Designing a minibinder for a YggU-like protein

The target is a YggU-like protein from Sordariomycetes.

Target sequence: MSARALWYVAATKKSAKNILYMHCNVKPGASKNREGITSVNDEAVEICVAAQAREGEANKAVIRVLSEVLDLPKSDLQITQGLKSRNKTVAAVGSWVNSGEEECLKRARECLDKAMENS

Starting binder: DDEEELEDEALDVLEELFEKIIEEEPEYSYFVFQIAKLIQEEEDMVDVIEIFLEEMEEKGLSEKYKDLVERLEELYEELQ

Backbone model:
Amino acid sequence: MSARALWYVAATKKSAKNILYMHCNVKPGASKNREGITSVNDEAVEICVAAQAREGEANKAVIRVLSEVLDLPKSDLQITQGLKSRNKTVAAVGSWVNSGEEECLKRARECLDKAMENS
Amino acid sequence: DDEEELEDEALDVLEELFEKIIEEEPEYSYFVFQIAKLIQEEEDMVDVIEIFLEEMEEKGLSEKYKDLVERLEELYEELQ
């Protein structure tokens, strides 16, 4: 596995979808109006969410933030690692994730950078 | 609470299996995505575990991950 913030797995005969993976570090406790991407570095996307200590609420907030930032439906985003941890791996499928590895990674990074500028 | 602790342990086992499948059997990465979706959408861990175990058997993955699958089966029985 890559130590990168973002990486890509192409579809195969056994895996029908291209998947974008994102390593996220999640910090709860922000106000609702302050949820968003706080930084993007080489190893992780830093995300701030308003949800309290309950793990399910934090997970829903992470998916909501990423859905809005990436312009992907919530149903196309899932946490595959770190359900009970601040260090999470999020998988994305569909839409522009299917544009090929290079274009997918480029667009994902641009969306994340733009969201960080608007926070 | 004993039931909450069993569910937490089941989640730990599921996440370990997810990690191994993504790394060792990357052709099944979408399968992991689909199960993770059920966890996020479903409240009943017993149902999620049952579906996961059935799919692992159908895909031929149960034997490769036998120790973890058996632990998950034990947790499933205790949660019933």

All structures and binding changes here are computed predictions, and none has been confirmed by measurement.

Problem: The candidate swaps binder Glu15 to His and Phe33 to Gln. Glu15 hydrogen-bonds with target Gln81, Gly82 and Leu83, while Phe33 lies against target Asp76, Leu77, Gln78, Ala91 and Val93. Which is predicted to bind more tightly, this candidate or the starting design?

Solution: The starting design, by far. The candidate cannot be reliably placed on the target. Losing either the hydrogen bonds or the aromatic packing could be responsible.

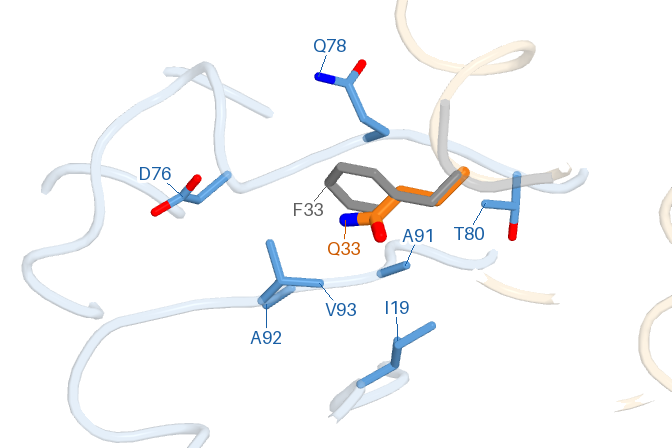
Binder Phe33 to Gln is overlaid on the earlier pose, with the old side chain gray, the new one orange and target residues, including Gln78, Ala91 and Val93, blue. Throughout, dashed lines are the polar contacts of just the one model drawn; some don't hold up in repeat predictions, and the text doesn't count them.

Problem: Binder Glu27 to Asp and Ala36 to Leu: keep or toss? Glu27 touches target Lys14 and shares a backbone hydrogen bond with Ser15, and Ala36 rests on target Thr80.

Solution: Toss; predicted binding worsens greatly, and no dependable arrangement emerges. Leucine may crowd Thr80, though neither swap is tested alone.

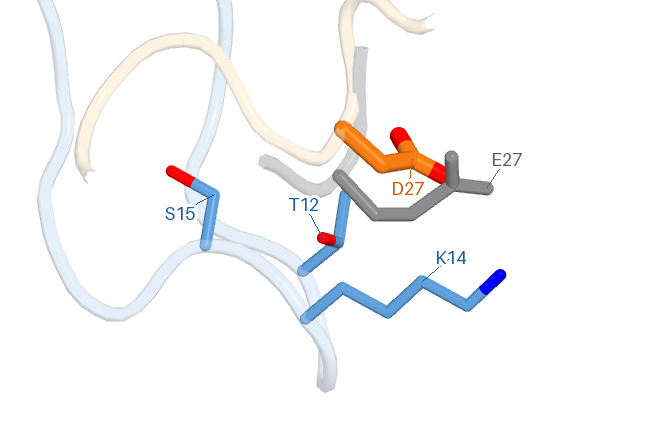
Binder Glu27 to Asp is shown beside target Thr12, Lys14 and Ser15.

Problem: Binder Glu27 to Trp changes the loop residue beside target Lys14 and Ser15. Gln40 to Phe changes a second-helix residue that grazes target Ile63 and Leu77 through Ile79. Is the pair a predicted upgrade or downgrade?

Solution: A large downgrade. The binder's placement becomes uncertain, perhaps because one or both bulky rings fit poorly.

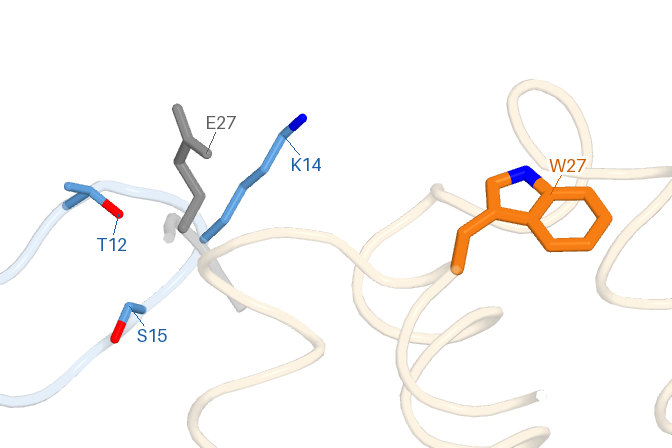
Binder Glu27 to Trp is overlaid on the earlier pose near target Lys14 and Ser15.

Problem: This candidate has binder Glu19 to Tyr and Phe33 to Asp. Glu19 only brushes target Gln81, whereas Phe33 covers the patch around target Ala91 and Val93. Is the candidate or the best design so far expected to bind more tightly?

Solution: The best design so far. The new contacts are uncertain, but a charge on that partly nonpolar patch is a plausible cost.

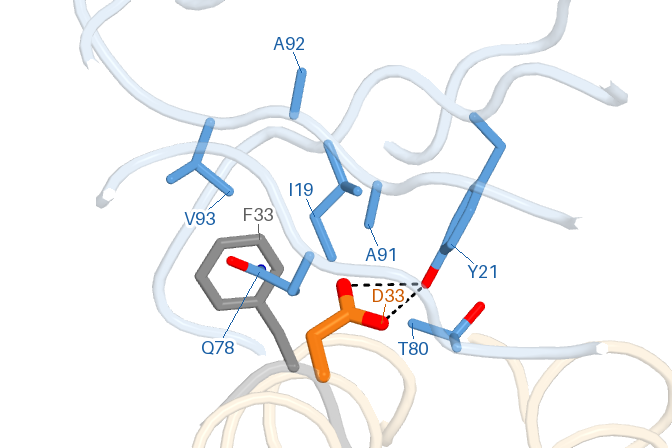
Binder Phe33 to Asp appears with target Ile19, Gln78, Ala91 and Val93.

Problem: Binder Leu11 to Ile and Tyr30 to Glu: keep or toss? Leu11 touches target Lys84. Tyr30 lies against target Lys17 and Val93, and its backbone hydrogen-bonds to Ser15.

Solution: Either. Predicted binding is about the same, so the starting design stays. Ile11 touches target Leu83 and Lys84, and Glu30 forms a salt bridge with Lys17. Binder Phe33 trades target Asp76 and Leu77 for Ile19 and Thr80, and binder Gln40 gains a hydrogen bond to the target's Ile79 backbone. Gains and losses may cancel.

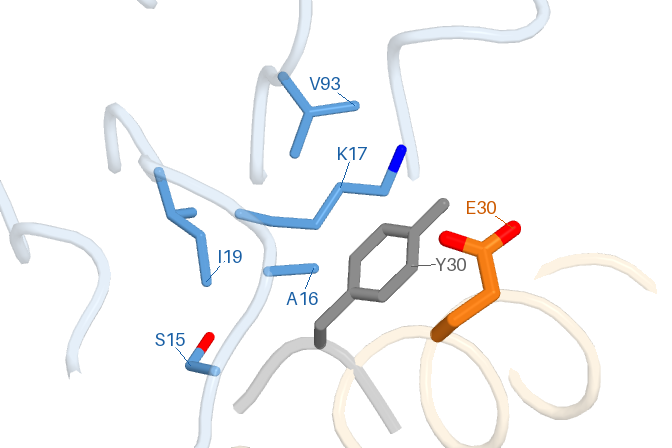
Binder Tyr30 to Glu is shown with target Ser15, Lys17 and Val93.

Problem: Binder Leu11 to Asp and Glu27 to Leu replace residues touching target Lys84 and Lys14, respectively. For predicted binding, is this an upgrade or a downgrade?

Solution: A large downgrade, with no trustworthy model of the complex. Losing nonpolar packing at position 11 or the acid near Lys14 might explain it.

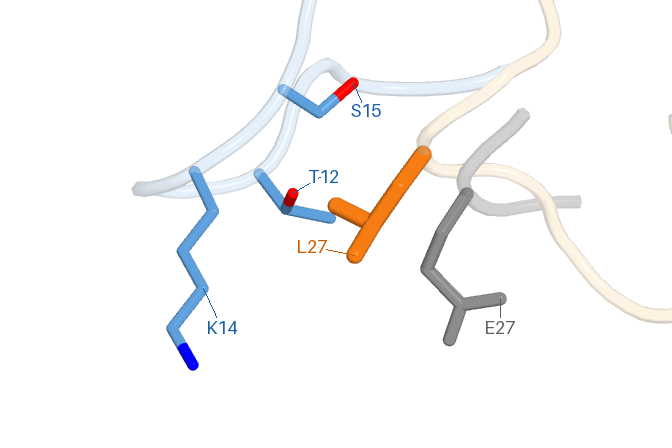
Binder Glu27 to Leu appears beside target Thr12, Lys14 and Ser15.

Problem: Binder Ser29 to Trp enlarges a second-helix residue that skims target Ser15, Ile19 and Tyr21. Which is modelled to bind more tightly, this candidate or the best design so far?

Solution: The best design so far. The candidate finds no convincing position, which suggests too little room for tryptophan.

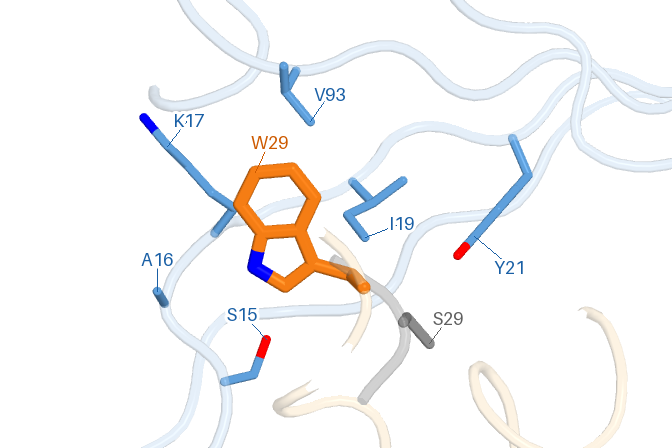
Binder Ser29 to Trp is drawn with target Ser15, Ile19 and Tyr21.

Problem: Binder Tyr28 to Phe removes the hydroxyl from a loop residue resting on target Lys14. Keep or toss?

Solution: Either. Predicted binding is essentially unaffected, and Tyr28 stays. Phe28 makes no lasting target contact, so this touch on Lys14 seems to matter little.

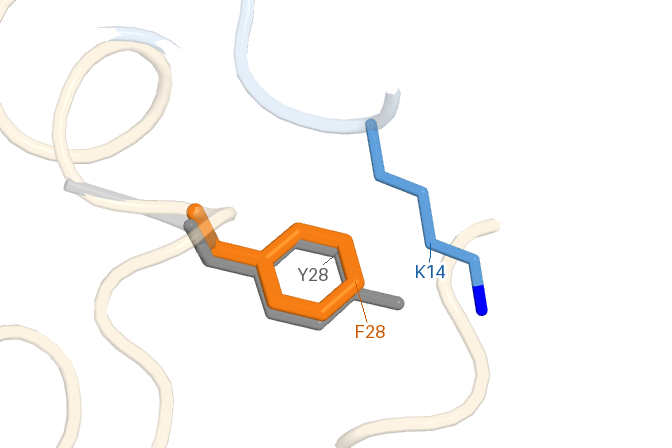
Binder Tyr28 to Phe is shown near target Lys14.

Problem: Binder Gln40 to Asn shortens the amide side chain that grazes target Ile63 and Leu77 through Ile79. Is it a predicted upgrade or downgrade?

Solution: An upgrade, and it is carried forward. Asn40 sits against target Gln78 and hydrogen-bonds to both Gln78 and the Ile79 backbone. The shorter, less flexible side chain probably holds its amide in a better position.

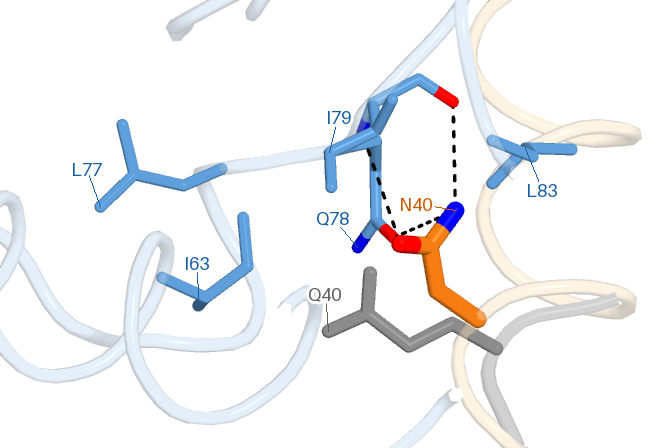
Binder Gln40 to Asn appears with target Ile63, Gln78 and Ile79.

Problem: Binder Ile22 to Thr alters a first-helix residue lying against target Tyr21. Is this candidate or the best design so far predicted to bind more tightly?

Solution: The candidate, so Thr22 joins Asn40. Thr22 only brushes Tyr21 here, and binder Asn40 loses its hydrogen bond to target Gln78. These contacts do not explain the gain.

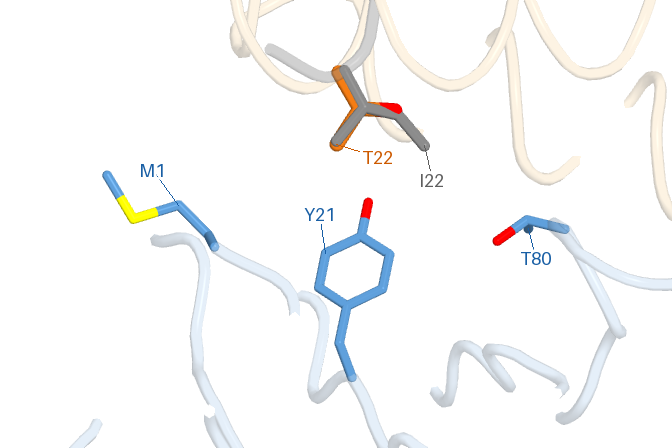
Binder Ile22 to Thr is drawn with target Met1, Tyr21 and Thr80.

Problem: Binder Asp12 to Thr replaces an acid that forms a salt bridge with target Lys84. Keep or toss?

Solution: Either. Computed binding is about level, and Asp12 stays. Thr12 has no persistent target contact, and binder Glu27 loses its backbone bond to target Ser15. The salt bridge appears dispensable, as is common when water can reach both charges.

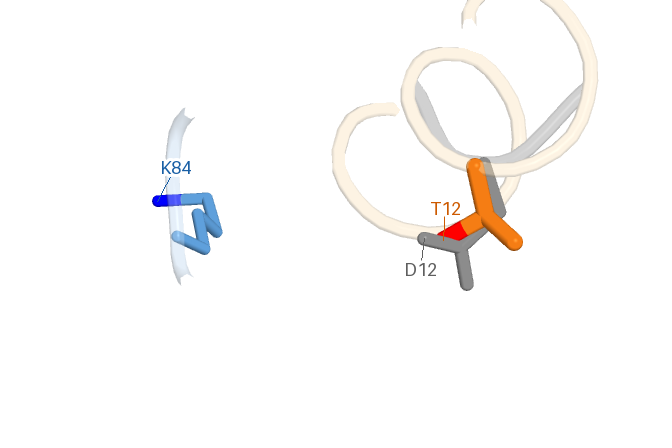
Binder Asp12 to Thr is shown beside target Lys84.

Problem: The candidate combines binder Leu11 to Ile with Ser29 to Ala. Leu11 now touches target Leu83 and Lys84, while Ser29 skims target Val9, Ile19 and Tyr21. Is this a predicted upgrade or downgrade?

Solution: An upgrade, and both swaps are kept. Ile11 retains only Leu83, Ala29 lightly touches Ile19 and Tyr21, and the backbone bond from binder Glu27 to target Ser15 is lost. Alanine may favor the helix and suit its nonpolar neighbors, but neither swap can be credited alone.

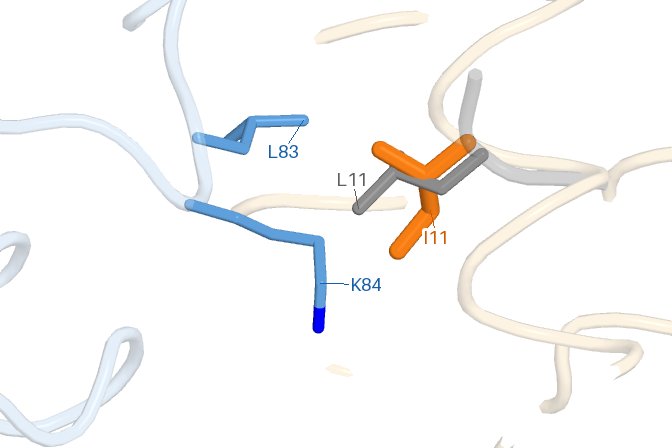
Binder Leu11 to Ile appears with target Leu83 and Lys84.

Problem: Binder Phe33 to Ile puts a branched side chain where the ring meets target Asp76, Leu77, Gln78, Ala91 and Val93. Which is expected to bind more tightly, this candidate or the best design so far?

Solution: The best design so far. Ile33 reaches target Ile19, Gln78 and Ala91, while binder Phe18, Thr22 and Asn40 lose their packing against target Thr80, Tyr21 and Gln78, respectively. The patch seems to need the ring's breadth as well as its nonpolar character.

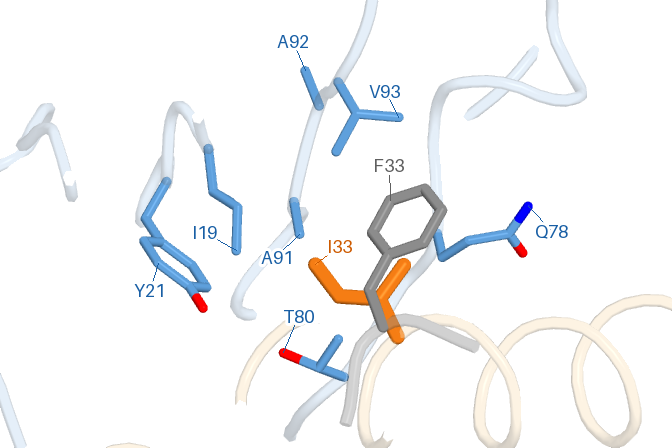
Binder Phe33 to Ile is drawn with target Ile19, Gln78, Ala91 and Val93.

Problem: Binder Tyr30 to Ile and Asn40 to Leu: keep or toss? Tyr30 touches target Lys17 and Val93. Asn40 rests on target Gln78 and Ile79 and hydrogen-bonds to the Ile79 backbone.

Solution: Toss; predicted binding worsens greatly. Ile30 keeps only Lys17, and Leu40 meets target Ile63 instead. Binder Val32 gains contact with target Thr80, and the backbone of binder Lys37 bonds to Gln78. Leucine's side chain cannot hydrogen-bond to Ile79, which is probably part of the cost.

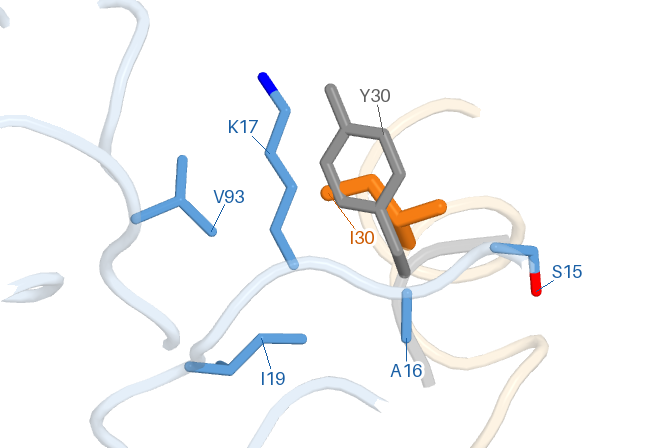
Binder Tyr30 to Ile is shown with target Lys17, Ile19 and Val93.

Problem: Binder Asn40 to His puts a polar ring in place of the amide bonded to target Ile79. Is it a predicted upgrade or downgrade?

Solution: A large downgrade. His40 touches target Lys60 instead of Gln78 and Ile79. Binder Val32 gains target Thr80, but binder Asp8 and Thr22 lose their packing against target Lys84 and Tyr21, respectively. Polarity alone seems insufficient without the geometry to reach the Ile79 backbone.

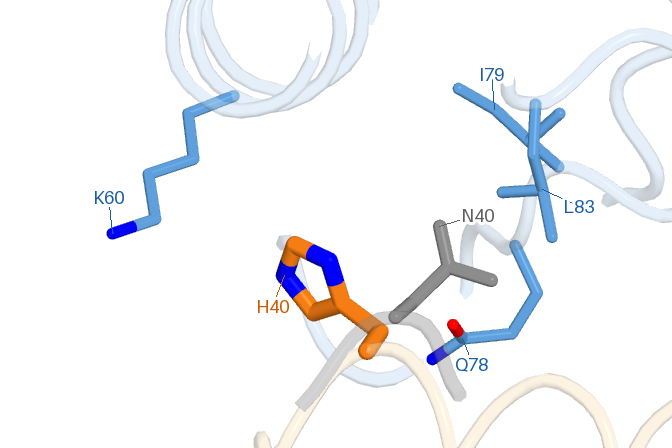
Binder Asn40 to His appears with target Lys60, Gln78 and Ile79.

Problem: Binder Tyr30 to Glu changes the contact with target Lys17 and Val93, and Asn40 to Lys changes that with target Gln78 and Ile79. Is this candidate or the best design so far predicted to bind more tightly?

Solution: The best design so far, by a wide margin. Glu30 touches Lys17 and hydrogen-bonds to the target's Ala16 backbone. Lys40 touches Gln78 but bonds to the backbone of target Lys74 rather than Ile79. Since Glu30 appears in an earlier neutral pair, Lys40 is the likelier cause, though it is not tested alone.

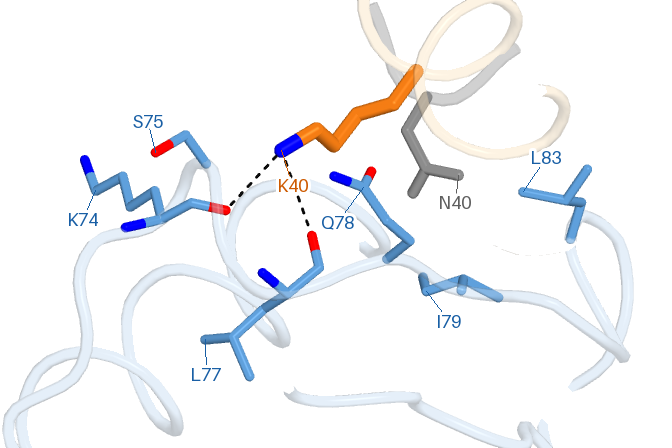
Binder Asn40 to Lys is drawn with target Lys74, Gln78 and Ile79.

The best design overall carries Leu11 to Ile, Ile22 to Thr, Ser29 to Ala and Gln40 to Asn. It is predicted to bind far better than the start, with a confidently modelled interface.

Final binder: DDEEELEDEAIDVLEELFEKITEEEPEYAYFVFQIAKLINEEEDMVDVIEIFLEEMEEKGLSEKYKDLVERLEELYEELQ

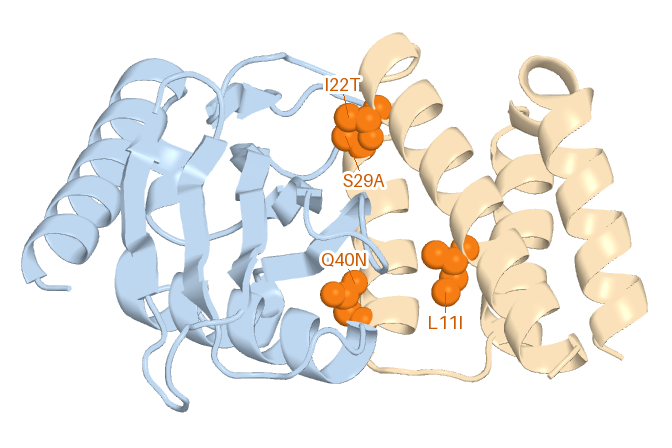
The final complex shows the target in pale blue and the binder in pale orange, with changed side chains as orange spheres.

On the binder's second helix, the predictions favor a broad aromatic Phe33 over target Gln78, Ala91 and Val93, and a short amide, Asn40, bonded to the target's Ile79 backbone. They also favor Thr22 beside target Tyr21 and, as a pair, Ile11 against target Leu83 with a small Ala29.

Binder Glu15 bonds to the backbone of target Gly82 and Leu83, and binder Glu27 lies against target Lys14. Both look worth preserving, though that evidence comes only from paired swaps. Binder Asp8 and Glu42 form modelled salt bridges with target Lys84 and Lys60, respectively, whose value is untested. Binder positions 12 and 28 tolerate the swaps tried.

The predictions argue against tryptophan at binder position 29, smaller or polar replacements for Phe33, and side chains at position 40 that give up the backbone hydrogen bond.